# Reading a nanobody interface through its side chains

The starting design is a 122-residue nanobody, set against a putative non-specific serine/threonine protein kinase from the plant group Pentapetalae.

Target sequence: MERITWFFMIVYYYCCMASLTMAAQTNISTDQSALLALKSCITHDPQNKILSNWSTTTQVCNWAGVTCGAGHHRVTDLNISNFGLVGTIAPELGNLSFLVNMDFTNNNFHGSLPQELSRLRQLKFICFRLNRLMGIIPSWLGSLSKLQTINLRGNKFSGSIPTAMCNLSVLQVINLGYNQLSGTLRT

Starting nanobody: QVQLVESGGGLVQAGGSLRLSCAASGRGRRIYLAGWFRQAPGKERDIVAAIYASSGRAYYADSVKGRFTISRDNAKNTVYLQMNSLKPEDTAVYYCNALLVHLETGILTKSWGQGTQVTVSS

Computed backbone of the complex, before any changes:
Amino acid sequence: MERITWFFMIVYYYCCMASLTMAAQTNISTDQSALLALKSCITHDPQNKILSNWSTTTQVCNWAGVTCGAGHHRVTDLNISNFGLVGTIAPELGNLSFLVNMDFTNNNFHGSLPQELSRLRQLKFICFRLNRLMGIIPSWLGSLSKLQTINLRGNKFSGSIPTAMCNLSVLQVINLGYNQLSGTLRT
Amino acid sequence: QVQLVESGGGLVQAGGSLRLSCAASGRGRRIYLAGWFRQAPGKERDIVAAIYASSGRAYYADSVKGRFTISRDNAKNTVYLQMNSLKPEDTAVYYCNALLVHLETGILTKSWGQGTQVTVSS
Repeated sequence: MERITWFFMIVYYYCCMASLTMAAQTNISTDQSALLALKSCITHDPQNKILSNWSTTTQVCNWAGVTCGAGHHRVTDLNISNFGLVGTIAPELGNLSFLVNMDFTNNNFHGSLPQELSRLRQLKFICFRLNRLMGIIPSWLGSLSKLQTINLRGNKFSGSIPTAMCNLSVLQVINLGYNQLSGTLRT
Repeated sequence: QVQLVESGGGLVQAGGSLRLSCAASGRGRRIYLAGWFRQAPGKERDIVAAIYASSGRAYYADSVKGRFTISRDNAKNTVYLQMNSLKPEDTAVYYCNALLVHLETGILTKSWGQGTQVTVSS
């Protein structure tokens, strides 16, 4: 190899190694960014649980409603139930790759469930009970193979339950009462 | 306690037909969405077909489309799979799976049958 080619090969190697190192690592700052995106989607927080508490000056695992795993210190539980929040569900929540439990019960979240939540492969429990969510029940829920419980009671969901729910081998309970669904469901 | 009871499996020659049935037992529970899955030895469980009990709308995997027909009888709380033009590659344990609505609460629960063997000889 010529000296110029050798120099470019070395520079290329180090640039690639640095890029690969950054791409291969996710950490609690990934989770922080996702939760701050949710914070930016909140327009009203009457109890000051998120807008004043979720701050870059404090540790994510100490934020109201946030629980992290003991070993890896990544967000495993997000329970912001009964905060009276008004807003939408941030698509960036799909980056909480360690999330097991999501509980948004009894808020005023509106809009639809973003498809980016399909990235939450560890998710076992989804609860959006008593909100103002709308749209169809998304078929990507069927790709979340660890789901055991889905609670969407008391929203504005429409259409029918997608056939993709048949793919959820460990699914135990779905609560869809008090929605606008078609079929034989009663409210 | 709801049980799904499959029946209708067995041994059949290639090109033959079988009809599987899946009956949901249990007071106050109705099938909302039911499906058939199959698992060949050493393979994962794959969806075969699904049906909405109310509308009768059906879904089929590409591998069985045009050969299998899923149907239901809501009065009997039962789902059927008519399997025509059977091939040796259809040999598997067939499982019924259903989302059952509890009529008093509106809560849906998922249940699996025990499975029924289908063997297609060449």

Numbering runs sequentially along each chain, with no antibody scheme. Every structure and binding outcome here comes from computational prediction, not from measurement.

The nanobody sits on a mostly loop-covered surface near the end of the target sequence. Its CDR1 and CDR2 lie against the stretch from S160 to C166, while CDR3 pairs backbone to backbone with the target's strand at I174. Framework residues F37 and W112 also touch the target.

Every swap is in the nanobody. Each mutant is built on and compared with the baseline, the best design up to that point.

## CDR2 and the CDR3 strand

Q: S54 in CDR2 only grazes the target's G183. What is the expected binding outcome of S54Y?

A: Probably improved binding, and this mutant becomes the baseline. Y54 hydrogen-bonds to the target's S160 and packs against S182 and G183, while the nanobody's R57 also gains a bond to S160. Tyrosine seems to span a gap that serine cannot, offering both a flat ring and a hydroxyl.

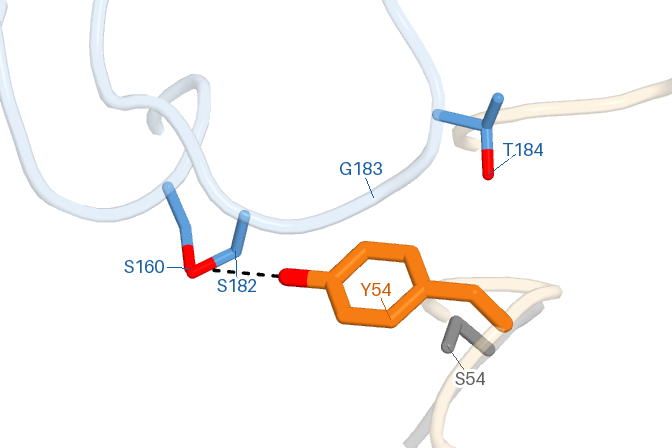
S54Y near target S160, S182 and G183, with the old side chain gray, the new one orange and target residues blue. Dashes in these pictures mark polar contacts in a single prediction; the discussion ignores those that don't recur across predictions.

Q: In CDR3, N97 brushes the target's C166, V101 rests on L185, and L108 contacts I161, I174, L176 and L185. How do N97W, V101P and L108V together alter recognition?

A: Predicted recognition improves, and all three enter the baseline. W97 packs on C166, P101 stays on L185, and V108 keeps the backbone pairing with I174 while touching just I174 and L176. Other contacts shift: the nanobody's I47 reaches C166, and R57 loses its bond. Better coverage of C166 and a stiffer loop may help, though this mutant cannot separate the swaps.

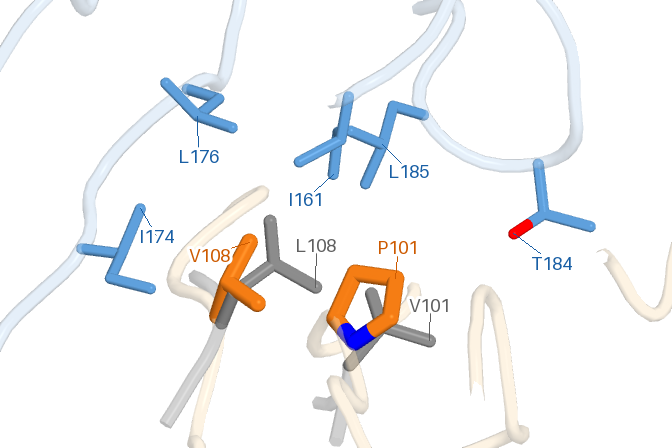
L108V and V101P near target I161, I174, L176 and L185.

Q: Y52 in CDR2 lies against the target's S160 and T163 and hydrogen-bonds to the backbone of I161. Does Y52K show enhanced affinity over the baseline?

A: No, predicted affinity is greatly diminished, and no reliable pose emerges. A flexible, charged lysine probably cannot replace a ring that both covers the loop and holds a hydroxyl in position.

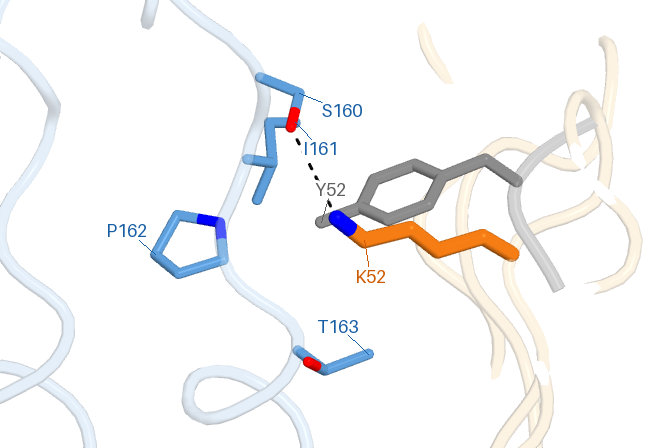
Y52K beside target S160, I161, P162 and T163.

Q: Besides the nanobody's Y52, consider W97 on the target's C166, G106 paired with the L176 backbone, and I107 on N175. What should we expect from Y52M, W97Y, G106S and I107K?

A: Probably much weaker binding, with no dependable pose. Methionine lacks the ring and hydroxyl of Y52, which fits the lysine result, but any of the four swaps could contribute.

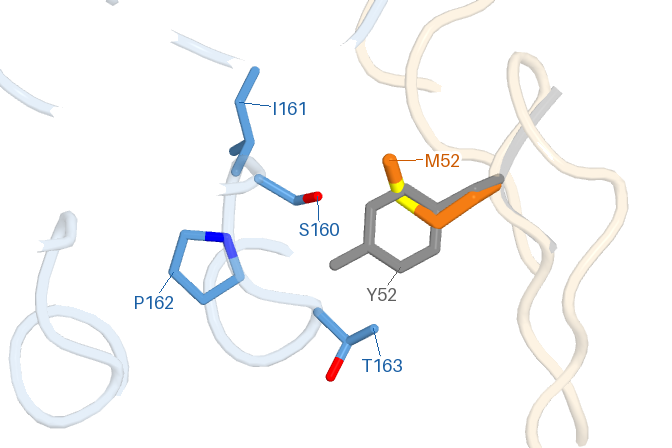
Y52M near target S160, I161 and T163, with the mutant laid onto the earlier design's pose.

## Around the target's C166

Q: K110 in CDR3 packs on the target's C166 and hydrogen-bonds to the backbone of C166 and L168. How does K110L change recognition?

A: Recognition improves in the model, so L110 joins the baseline. Leucine keeps the C166 packing and gives up the hydrogen bonds. Those bonds may not have repaid the cost of pulling a charged lysine partly out of water.

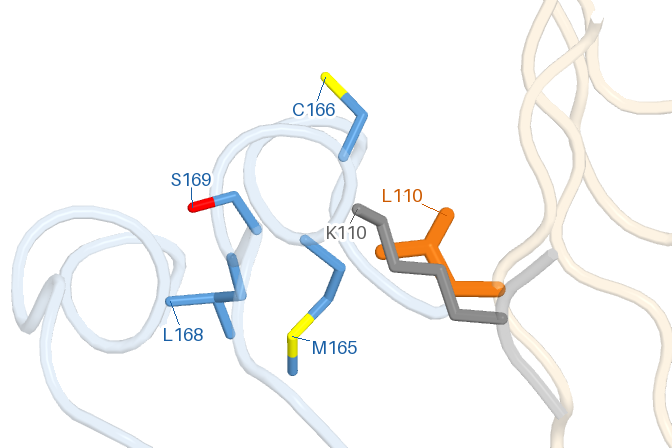
K110L beside target M165, C166, L168 and S169.

Q: W97 in CDR3 also sits on the target's C166. Does restoring the starting residue with W97N enhance affinity?

A: No, computed affinity is diminished, and W97 stays. N97 still touches C166 and adds a hydrogen bond to its backbone. The nanobody's L33 gains contact with C166, but I47 loses it and Y32 leaves the target's G183. This reversal isolates a benefit from tryptophan, suggesting again that nonpolar bulk suits this spot better than a hydrogen bond.

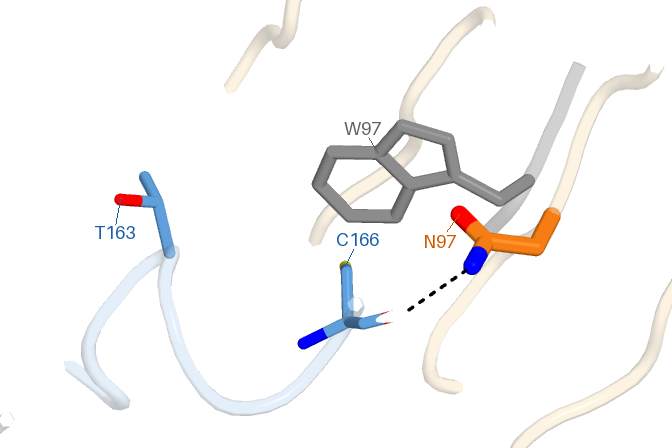
W97N near target T163 and C166.

## The CDR3 tip and the loops around I161

Q: H102 in CDR3 makes no lasting contact with the target. What is the likely outcome of H102G?

A: Probably unchanged binding, so the baseline keeps H102. Glycine makes no steady contact either, and the histidine side chain appears to contribute little.

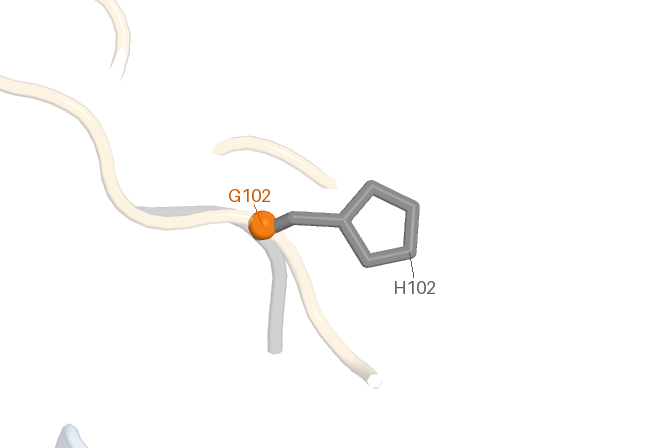
H102G, with no target residue close enough to be drawn.

Q: Y32 in CDR1 hydrogen-bonds to the target's backbone at I161 and S182, packing on both and on G183. What does Y32S do to recognition?

A: Predicted recognition worsens sharply, leaving no trustworthy pose. Serine keeps a hydroxyl, but is presumably too short to bridge the two target loops or fill the space between them.

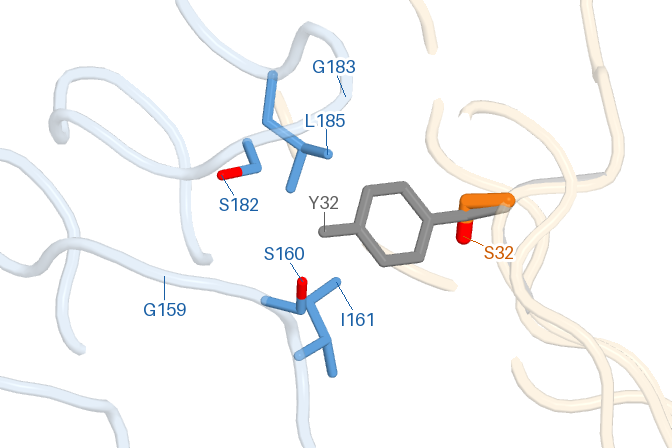
Y32S near target I161, S182 and G183, with the mutant laid onto the earlier design's pose.

Q: Next to that same Y32, the nanobody's Y54 bonds to the target's S160 and covers S182 and G183. L103 grazes T187, and L110 rests on C166. Do Y32F, Y54D, L103G and L110F raise affinity?

A: No, modelled affinity falls steeply and the pose becomes uncertain. F32 cannot make tyrosine's side-chain hydrogen bonds, and D54 trades a ring for a charge. Both are plausible causes, but neither is tested alone.

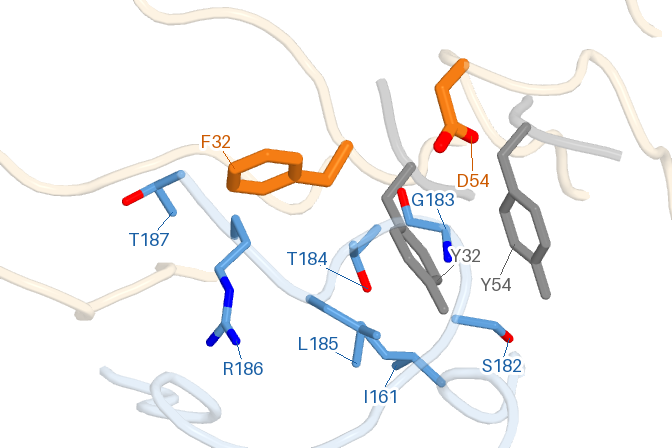
Y32F and Y54D near target I161, S182, G183 and L185.

Q: The nanobody's L33 and Y59 both touch the target's T163, Y54 bonds to S160, and G106 pairs with L176. What outcome is expected from L33Y, Y54D, Y59V and G106P?

A: Probably far poorer binding, without a credible pose. Proline has no backbone NH and restricts the chain, so it could disrupt the pairing at 106. The other swaps may matter just as much.

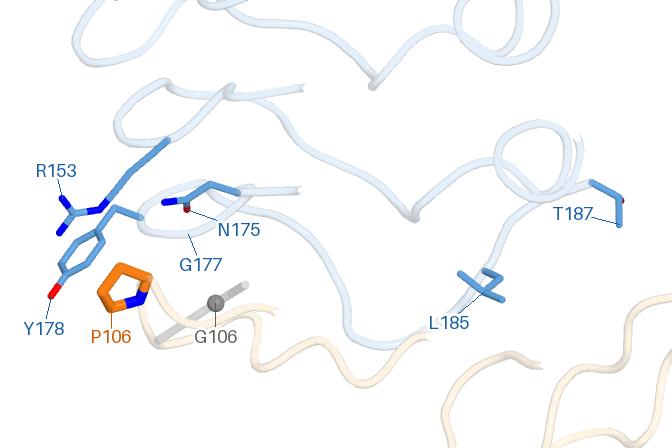
G106P near target R153, N175, G177 and L185.

Q: I107 in CDR3 leans on the target's N175. How does I107L affect recognition?

A: Predicted recognition is essentially unchanged, and the baseline stands. Leucine makes the same contact, so the exact branching seems unimportant here.

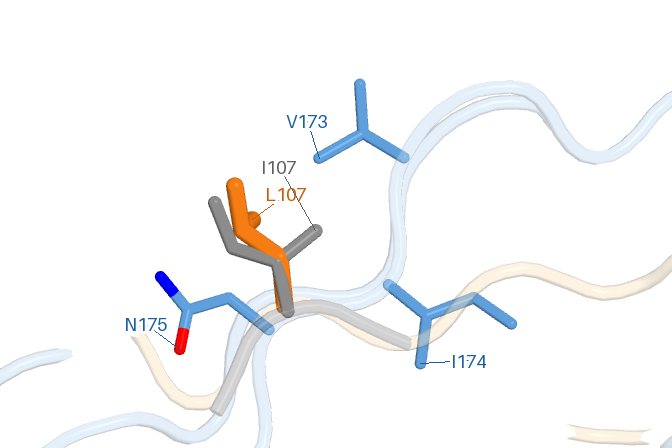
I107L beside target V173, I174 and N175.

Q: The nanobody's Y32 bridges the target's I161 and S182, Y59 touches T163, E104 skims T187, and G106 pairs with L176. Do Y32F, Y59S, E104D and G106E give higher affinity?

A: No, expected affinity is much lower, and the model finds no convincing pose. Losing the Y32 hydroxyl is again a suspect, but so are shrinking Y59 and crowding the backbone pairing at 106.

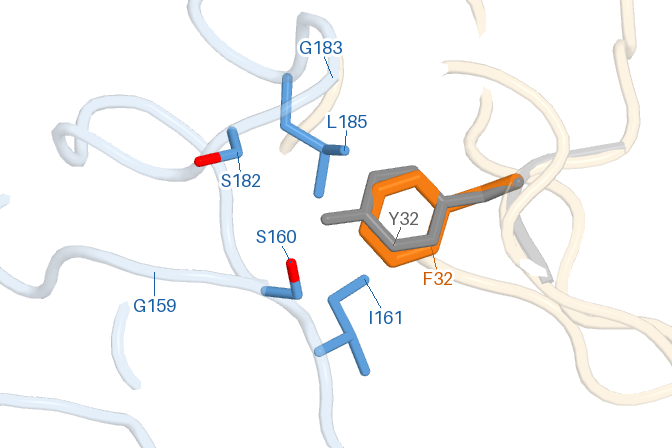
Y32F near target I161, S182 and G183, with the mutant laid onto the earlier design's pose.

Q: T105 in CDR3 hydrogen-bonds through its backbone to the target's R153 and T187. What is the expected result of T105S?

A: Probably about the same binding, so the swap is not kept. S105 retains the R153 bond and loses the one to T187. The surviving bond uses the nanobody's backbone, which may explain why the methyl group is dispensable.

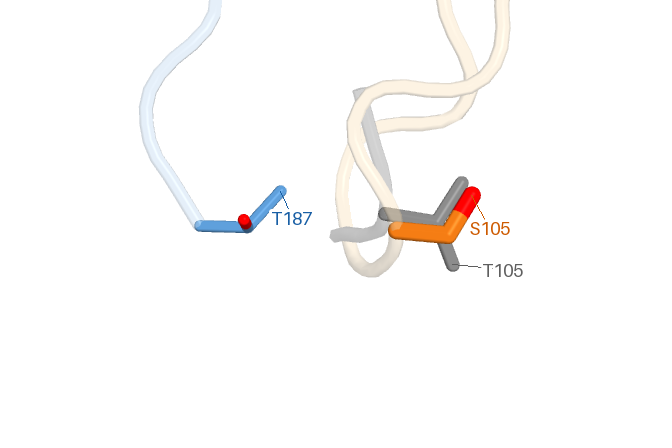
T105S beside target T187.

Q: G28 in CDR1 and S55 in CDR2 have no steady contacts, while T105 bonds to the target's R153 and T187, and I107 packs on N175. How do G28T, S55N, T105D and I107T alter recognition?

A: Computed recognition improves, and all four pass into the baseline. T28 and N55 still make no steady contact, D105 keeps the backbone bond to R153, and T107 only brushes I174 and N175. The nanobody's G106 gains a backbone bond with the target's G177. That extended pairing may help, as might a negative charge near R153, but the contacts single out no swap.

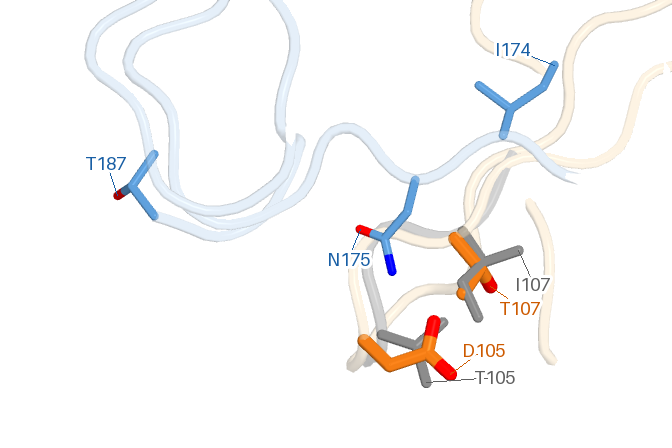
T105D and I107T near target I174, N175 and T187.

## Along the target's I161 to C166

Q: The nanobody's Y32 and Y52 both hydrogen-bond to the target's I161 backbone, and L110 packs on C166. Do Y32E, Y52L and L110I improve affinity?

A: No, predicted affinity drops heavily, with no well-defined pose. Removing both rings is the likeliest cause, given the earlier single swaps at 32 and 52. The effect of L110I cannot be separated out.

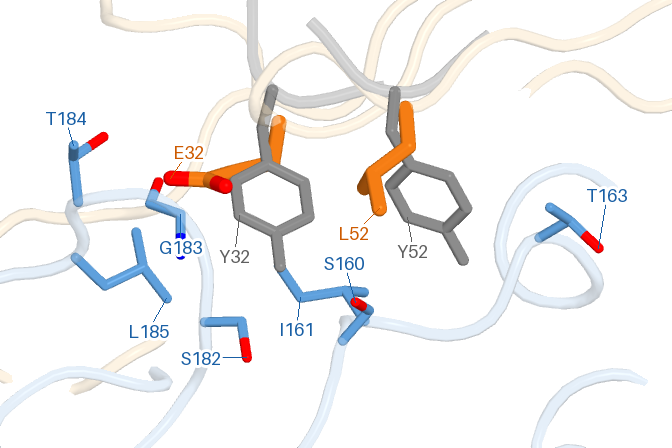
Y32E and Y52L near target S160, I161, T163 and S182, with the mutant laid onto the earlier design's pose.

Q: The nanobody's Y59 rests on the target's T163, L99 now packs on M165, and T107 lightly touches I174 and N175. What should Y59S, L99K and T107V do to binding?

A: Probably weaken it greatly, and no pose is reliable. Lysine would bring a charge to a nonpolar patch, while serine would remove the ring from T163. Either could be responsible, and T107V is not cleared.

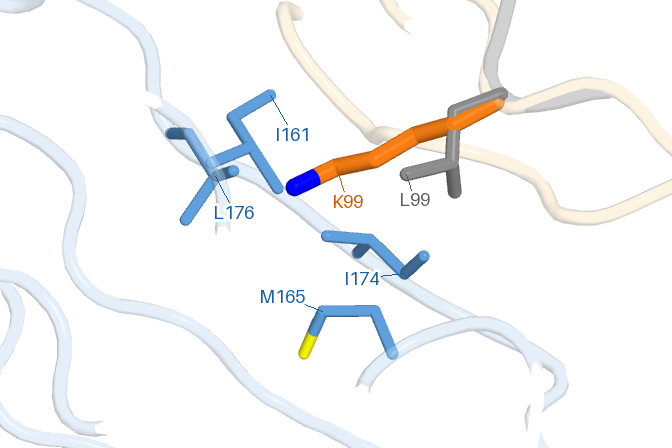
L99K near target I161, M165, I174 and L176, with the mutant laid onto the earlier design's pose.

Q: With L99 of CDR3 lying against the target's M165, how does L99P alone change recognition?

A: Modelled recognition worsens severely, and the pose is no longer dependable. Proline offers less nonpolar reach and may distort the base of CDR3. This and the lysine mutant both fit a need for leucine-like packing.

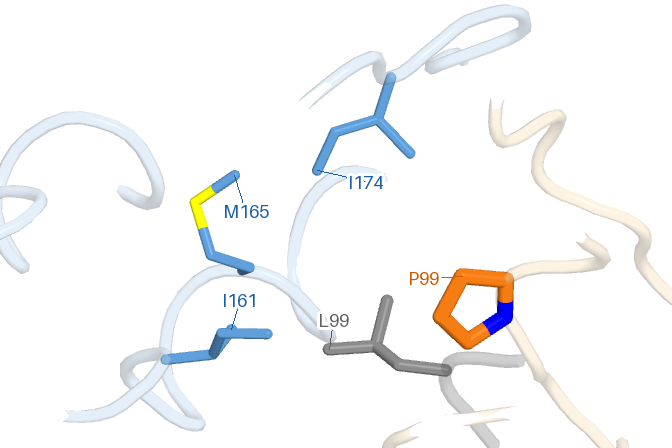
L99P near target I161, M165 and I174.

## What this target wants

The best design carries G28T, S54Y, S55N, N97W, V101P, T105D, I107T, L108V and K110L. It has a confidently modelled interface and is predicted to bind far better than the start.

Final nanobody: QVQLVESGGGLVQAGGSLRLSCAASGRTRRIYLAGWFRQAPGKERDIVAAIYAYNGRAYYADSVKGRFTISRDNAKNTVYLQMNSLKPEDTAVYYCWALLPHLEDGTVTLSWGQGTQVTVSS

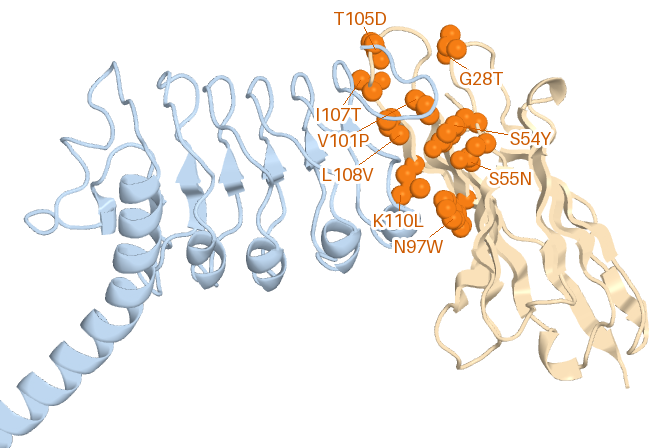
The final complex, with the target pale blue, the nanobody pale orange and side chains that differ from the start as orange spheres.

The predictions favor tyrosines at nanobody positions 32, 52 and 54, combining ring packing with hydrogen bonds to the target's loops around S160, I161 and S182. They also favor nonpolar coverage of the target's M165 and C166, with leucine at 99, tryptophan at 97 and leucine at 110.

The favored CDR3 pairs its backbone with the target's I174, L176 and G177 through V108 and G106. Keeping G106 and Y59 looks prudent, though they were only changed alongside other residues. Positions 102, 105 and 107 tolerate the single swaps tried.

The predictions argue against a small residue at 32, lysine at 52, proline at 99, and trading nonpolar coverage of C166 for polar side chains, even ones that make hydrogen bonds.